# Designing a minibinder against a bacterial histidine kinase

A methionine sits partway along a helix of the target, a histidine kinase from Gammaproteobacteria, among leucines, a valine and an isoleucine. These residues and the neighbouring strands and loops form the site for a helical minibinder of 85 residues.

Target sequence: MTKVVLYDWQPGFNKVALNRLLRNQANYSLASAKQAVDSLLEGKSLEIVVDSAYRPKAFLNDAISLGAVGKIITREQNEQLAEIRTLVAKMLETEAARLSQVKEIELV

Starting binder: SLSNSEIEEKIRELSNKALAAGVFEELYEILKEAAPISGEGPPPEEREKFVKERKEKYKDNPEIQKVLDLIEEIFERGKKAYELQ

Here is the predicted structure of the unmutated complex.
Amino acid sequence: MTKVVLYDWQPGFNKVALNRLLRNQANYSLASAKQAVDSLLEGKSLEIVVDSAYRPKAFLNDAISLGAVGKIITREQNEQLAEIRTLVAKMLETEAARLSQVKEIELV
Amino acid sequence: SLSNSEIEEKIRELSNKALAAGVFEELYEILKEAAPISGEGPPPEEREKFVKERKEKYKDNPEIQKVLDLIEEIFERGKKAYELQ
């Protein structure tokens, strides 16, 4: 699955038009499009799955014309991103379990 | 002080910025190497060495520096457990 990532914006960024682009080509609701645009303005990135009726590269070119900055991510990179999420969650779960085990021993 | 969800979100954001900066493969490999160290693994000195060596190796890569800071935070959470074993 090919995704578009938007990770920055430039002066003149048209947030209203990006909201419309997200709703028209990426199946965002009005509310989720607003949240996504606000997140981008706050310095967060957007991972966007473009509607299958549209081309991810054309979507990206349109977003760039509106003042967004982004790129296409490959299927392999998308899979590696998902693996990173799993690795981080496992690291956090492992450390939490160790801490809980230590606290239980101290109480006995 | 950061919640688990805050750490997860920050790493997700840094992964996307690493894609943009062309250092994503390096970030990905660092996280793959860090995961087994966070488990039942080596003493705290090895965790400290892991982070220190990579902070020096990637000193010019701000995305990687920030990921290493978050990995260090995760490692610190388990330090108490190790000291009591």
């Amino acid at each position: 699955m090919t995704k578009v990532v938007l990770y920055d914006w430039q002066p003149g960024f048209n947030k209203v038009a990006l909201n419309r682009l997200l709703r028209n080509q990426a199946n965002y609701s009005l509310a989720s499009a607003k949240q996504a645009v606000d997140s981008l303005l706050e310095g967060k990135s957007l991972e966007i799955v473009v509607d299958s009726a549209y081309r991810p590269k054309a979507f990206l070119n349109d977003a760039i014309s509106l003042g967004a900055v982004g790129k296409i991510i490959t299927r392999e990179q998308n899979e590696q991103l998902a693996e990173i999420r799993t690795l981080v969650a496992k690291m956090l779960e492992t450390e939490a379990a160790r801490l809980s085990q230590v606290k239980e021993i101290e109480l006995v | 002080s950061l919640s688990n969800s805050e750490i997860e979100e920050k790493i997700r954001e840094l992964s996307n910025k690493a894609l943009a900066a062309g250092v994503f493969e390096e970030l990905y490999e660092i996280l793959k190497e860090a995961a087994p160290i966070s488990g039942e693994g080596p003493p705290p000195e090895e965790r400290e060495k892991f982070v220190k060596e990579r902070k020096e190796k990637y000193k010019d890569n701000p995305e990687i520096q920030k990921v290493l800071d978050l990995i260090e935070e995760i490692f610190e959470r388990g330090k108490k457990a190790y000291e009591l074993q």

All structures and binding outcomes here are computed rather than measured. Each mutant carries substitutions in the binder and is compared with the template, the best design so far.

## Mutant 1

What are Glu8 to Tyr, Tyr28 to Met and Leu31 to Phe likely to do to binding? Likely diminish it, and the template stays.

The binder's new Tyr8 spreads from target Leu92 onto Arg85, Val88 and Ala89, while its Phe31 adds target Val88 to Ile84. Binder Met28 keeps the tyrosine's packing but, lacking a hydroxyl, loses the hydrogen bond to target Glu83. That loss may outweigh the extra packing, though no substitution is tested alone.

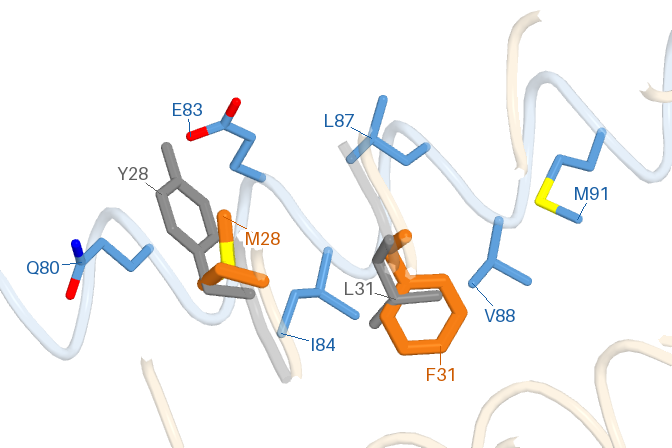
Tyr28 to Met and Leu31 to Phe near target Glu83, Ile84 and Val88, with old side chains gray, new ones orange and target residues blue. Throughout, dashed lines are the polar contacts of just the one model drawn; the discussion ignores those that don't recur across predictions.

## Mutant 2

Do Glu9 to Lys, Leu19 to Lys and Ser38 to Pro improve binding, or are they a liability? They are a serious predicted liability, and none is kept.

No reliable complex emerges, so only the old contacts offer clues. Binder Leu19, in the first helix, lies against target Ile73, Gln77 and Leu81, a largely nonpolar patch that may not suit a charge. Proline could also reshape the binder loop that touches target Met91.

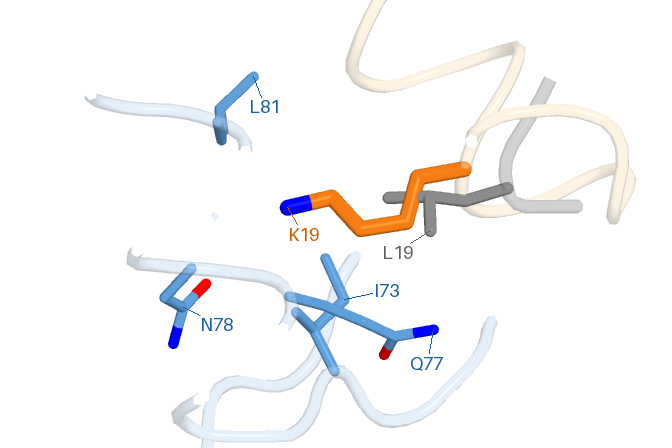
Leu19 to Lys beside target Ile73, Gln77 and Leu81.

## Mutant 3

Do Asn16 to Glu, Ala34 to Glu and Ala81 to Leu make this a weaker binder? Yes, it is predicted to be far weaker, so the template stands.

Again the placement is uncertain. In the template, binder Asn16 hydrogen-bonds to target Ser45 and Glu47, binder Ala34 touches target Met91, and binder Ala81 meets target Arg98 and Val102. The glutamates would put charge beside an acid and a nonpolar side chain, and either could be costly.

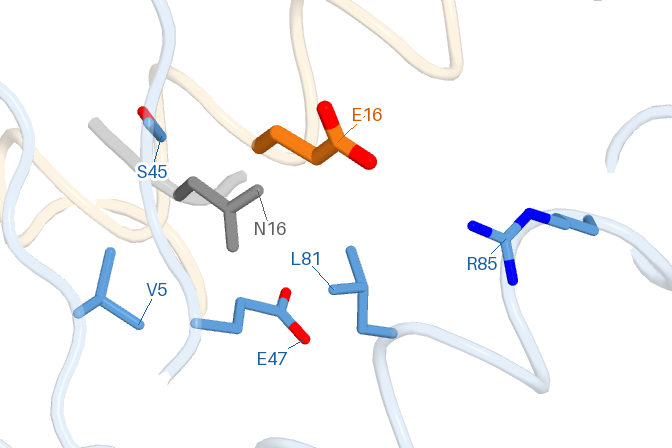
Asn16 to Glu near target Val5, Ser45 and Glu47.

## Mutant 4

Would Gly78 to Ser be a step backward? No, in the prediction it is more like standing still, and the template keeps glycine.

Binder Gly78, in the fourth helix, hydrogen-bonds to target Glu95 through its backbone. Serine uses its side chain instead, apparently an even trade.

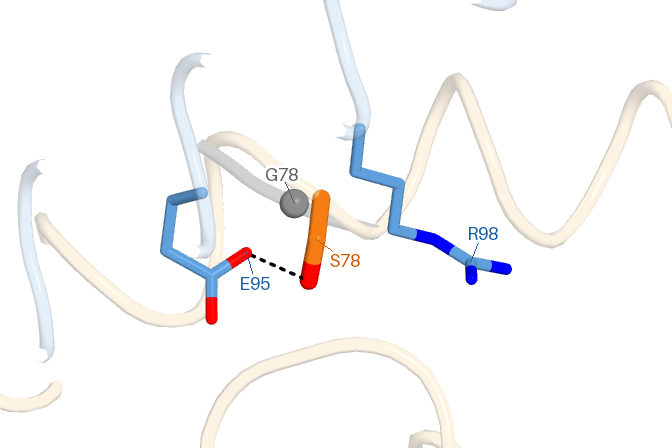
Gly78 to Ser beside target Glu95 and Arg98.

## Mutant 5

Is predicted binding lower or higher after Ser15 to Leu, Ala20 to Lys and Arg47 to Gln? Lower, and the mutant is set aside.

Binder Leu15 gains packing on target Ile84, and binder Lys20 forms a salt bridge with target Asp8. However, the binder's Gln47 reduces a salt bridge with target Glu95 to a hydrogen bond, and its Gly78 loses that same partner. Binder Leu19 also leaves target Gln77 and Leu81, perhaps displaced by its bulkier neighbours.

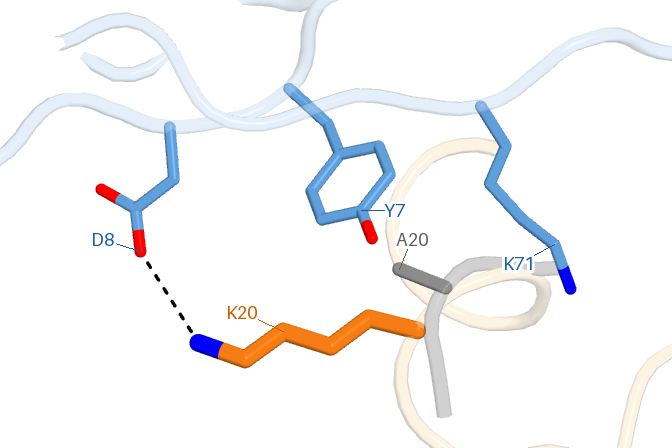
Ala20 to Lys near target Tyr7, Asp8 and Lys71.

## Mutant 6

What is Ser15 to Ala likely to do to binding? Likely nothing, so serine stays.

Either side chain only grazes target Leu81 and Ile84, suggesting that the hydroxyl contributes little. Binder Asn16 loses its hydrogen bond to target Ser45 without an evident penalty.

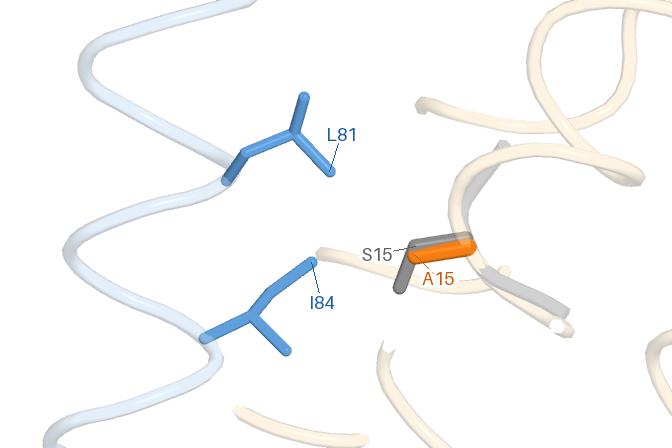
Ser15 to Ala facing target Leu81 and Ile84.

## Mutant 7

Does Glu13 to Asp improve binding, or is it a liability? Neither: it is predicted to be neutral, and the template is unchanged.

The shorter acid still rests against target Lys44 and hydrogen-bonds to the backbone and side chain of Ser45, so either length seems to serve. Binder Glu9 gains a salt bridge to target Lys44, with no clear benefit.

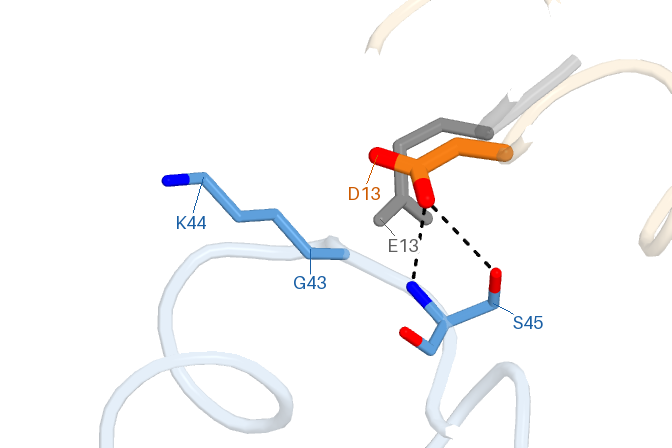
Glu13 to Asp beside target Gly43, Lys44 and Ser45.

## Mutant 8

Do Glu13 to Asp, Leu19 to Ile and Gly78 to Ser make this a weaker binder? No, a stronger one by prediction, and all three enter the template.

Binder Asp13 preserves the contacts with the target loop, and binder Ser78 bonds to target Glu95 through both backbone and side chain. Binder Ile19 retains target Gln77 and Leu81 but gives up Ile73 and a backbone hydrogen bond to Lys71. Since the other substitutions are each neutral alone, the branched isoleucine may fit better, or the gain may need the combination.

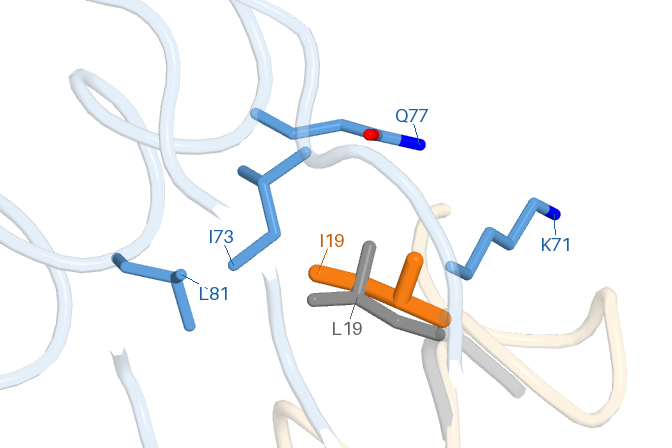
Leu19 to Ile among target Lys71, Ile73, Gln77 and Leu81.

## Mutant 9

Would Ile19 to Thr, Ala20 to Leu and Tyr82 to Asp be a step backward? Yes, predicted binding worsens sharply, and all are discarded.

The mutant has no dependable docked position. Threonine would offer less nonpolar surface to target Leu81, and leucine might crowd target Tyr7. Binder Tyr82 only brushes target Arg98 in the template, but its replacement cannot be cleared of blame.

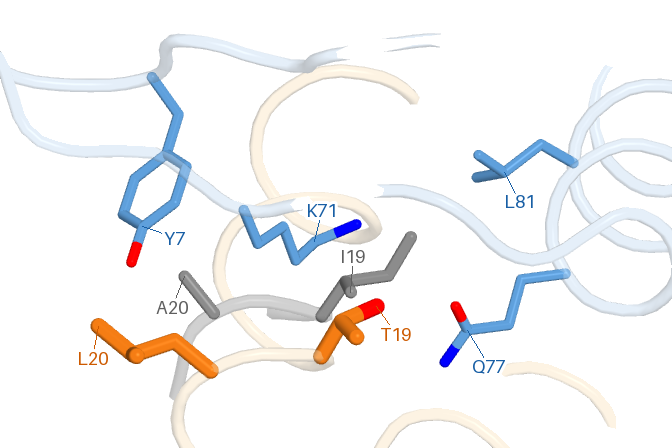
Ile19 to Thr and Ala20 to Leu near target Tyr7, Gln77 and Leu81.

## Mutant 10

Is predicted binding lower or higher after Asp13 to Asn, Ala35 to Val and Ile74 to Phe? Much lower, so the template holds.

Binder Asn13 keeps its hydrogen bonds but loses its charge and its packing on target Lys44. The binder's Val35 loses target Leu87, and its Phe74 loses target Leu92, so larger side chains here yield less packing. Binder Arg12 also loses its salt bridge to target Glu47. These scattered losses seem to outweigh a new bridge from binder Arg77 to target Glu95.

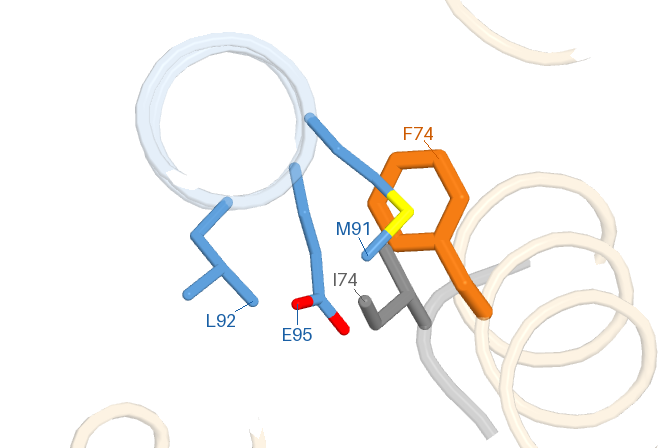
Ile74 to Phe beside target Met91, Leu92 and Glu95.

## Mutant 11

What is Glu8 to Lys likely to do to binding? Likely nothing, and glutamate remains.

Lysine keeps the contact with target Leu92 and adds Ala89. Tolerance of the reversed charge suggests that this position contributes mainly through the side chain's hydrocarbon stem.

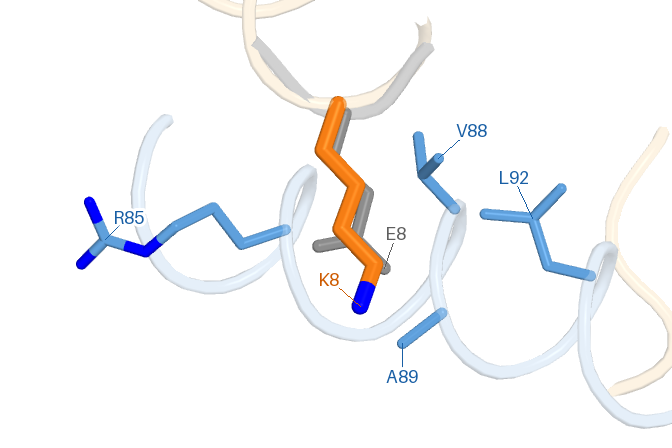
Glu8 to Lys near target Ala89 and Leu92.

## Mutant 12

Does Ala20 to Gly improve binding, or is it a liability? It greatly improves predicted binding, and this mutant becomes the template.

Alanine presses on target Tyr7, whereas glycine hardly touches Tyr7 or Lys71. Farther away, binder Pro36 and Ile37 gain packing on target Met91 and Lys90, respectively. Removing the methyl group may let the whole binder settle better, consistent with the poorer mutants carrying lysine or leucine here. The contacts alone do not explain so large a gain.

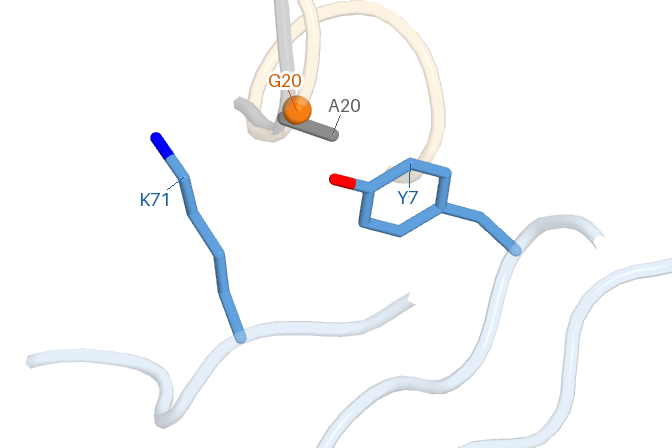
Ala20 to Gly beside target Tyr7 and Lys71.

## Mutant 13

Do Ser15 to Ile, Phe24 to Tyr and Ile74 to Arg make this a weaker binder? Yes, far weaker in the model, and none is adopted.

No credible arrangement is found. In the template, binder Phe24 nestles among target Gln77, Gln80, Leu81 and Ile84, and binder Ile74 covers target Met91 and Leu92. A hydroxyl or charge may be hard to bury in these patches, and isoleucine could crowd binder position 15.

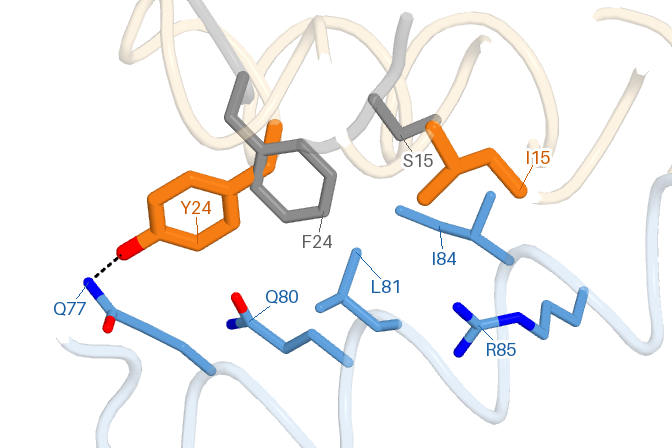
Phe24 to Tyr and Ser15 to Ile near target Gln80, Leu81 and Ile84.

## Mutant 14

Would Leu31 to Ile, Lys32 to Arg and Arg77 to Glu be a step backward? No, predicted binding stays about level, and the template is retained.

Binder Ile31 keeps target Ile84 and, along with binder Arg32, reaches target Leu87. Binder Glu77 meets target Leu99. These gains may be offset elsewhere, as the binder's Ile19 loses target Leu81 and its Pro36 loses target Met91.

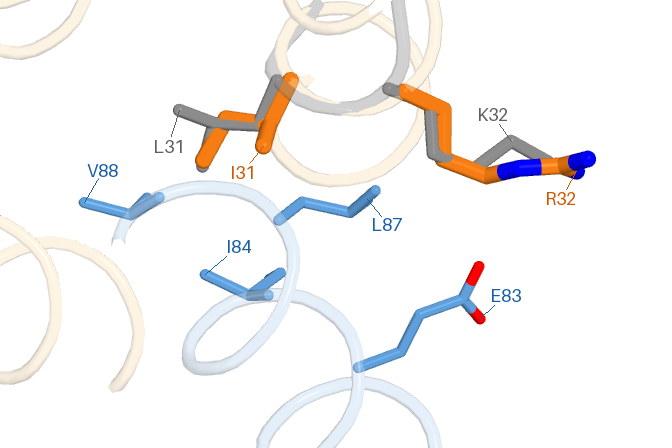
Leu31 to Ile and Lys32 to Arg near target Ile84 and Leu87.

## Mutant 15

Is predicted binding lower or higher after Ile19 to Trp? Lower, so isoleucine stays.

Tryptophan adds target Lys71 and Ile73 to the existing contacts with Gln77 and Leu81, but binder Phe24 loses target Gln77. The large ring probably disturbs the surrounding fit despite touching more of the target.

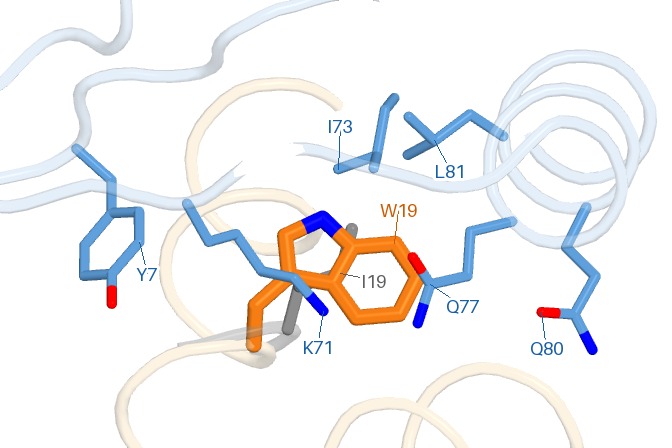
Ile19 to Trp among target Lys71, Ile73, Gln77 and Leu81.

## Mutant 16

What is Asn16 to Glu likely to do to binding? Likely diminish it greatly, so asparagine stays.

Glutamate still packs on target Val5 and hydrogen-bonds to Ser45, but the hydrogen bond to target Glu47 gives way to neighbouring negative charges. Asparagine's amide can donate a hydrogen bond, which a charged carboxylate cannot. Repulsion is the probable cause, and it could also account for mutant 3.

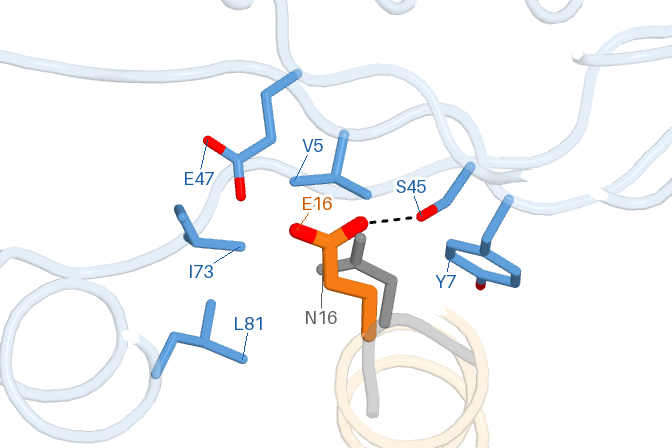
Asn16 to Glu near target Val5, Ser45 and Glu47.

## What this target wants

The best design is mutant 12, carrying Glu13 to Asp, Leu19 to Ile, Ala20 to Gly and Gly78 to Ser. Its interface is confidently modelled, and it is predicted to bind far better than the starting design.

Final binder: SLSNSEIEEKIRDLSNKAIGAGVFEELYEILKEAAPISGEGPPPEEREKFVKERKEKYKDNPEIQKVLDLIEEIFERSKKAYELQ

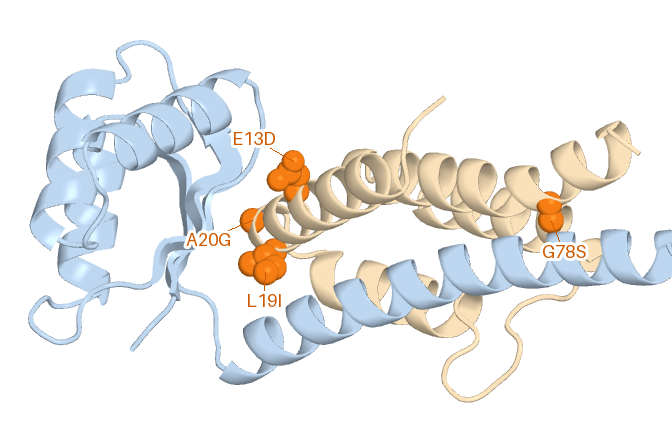
The whole final complex, with the target pale blue, the binder pale orange and side chains that differ from the start as orange spheres.

Along the target's strands and loop, the predictions favor a binder with glycine at 20 facing Tyr7, a neutral amide at 16 bonding to Glu47, and an acid at 13 beside Lys44 and Ser45. The binder's Arg12 also pairs with target Glu47.

Along the target's helix, they favor nonpolar packing: binder Ile19 and Phe24 against Leu81, leucine or isoleucine at binder position 31 against Ile84, and binder Ala35 and Ile74 against Met91. Polar links flank this strip, from binder Tyr28 to target Glu83 and from binder Arg47 and Ser78 to target Glu95. Support for many of these choices comes only from combined substitutions.

The clearest things to avoid in the binder are glutamate at 16, tryptophan at 19 and even a methyl group at 20. Charges in the nonpolar strip also look risky, and extra contacts alone are no guarantee of better predicted binding.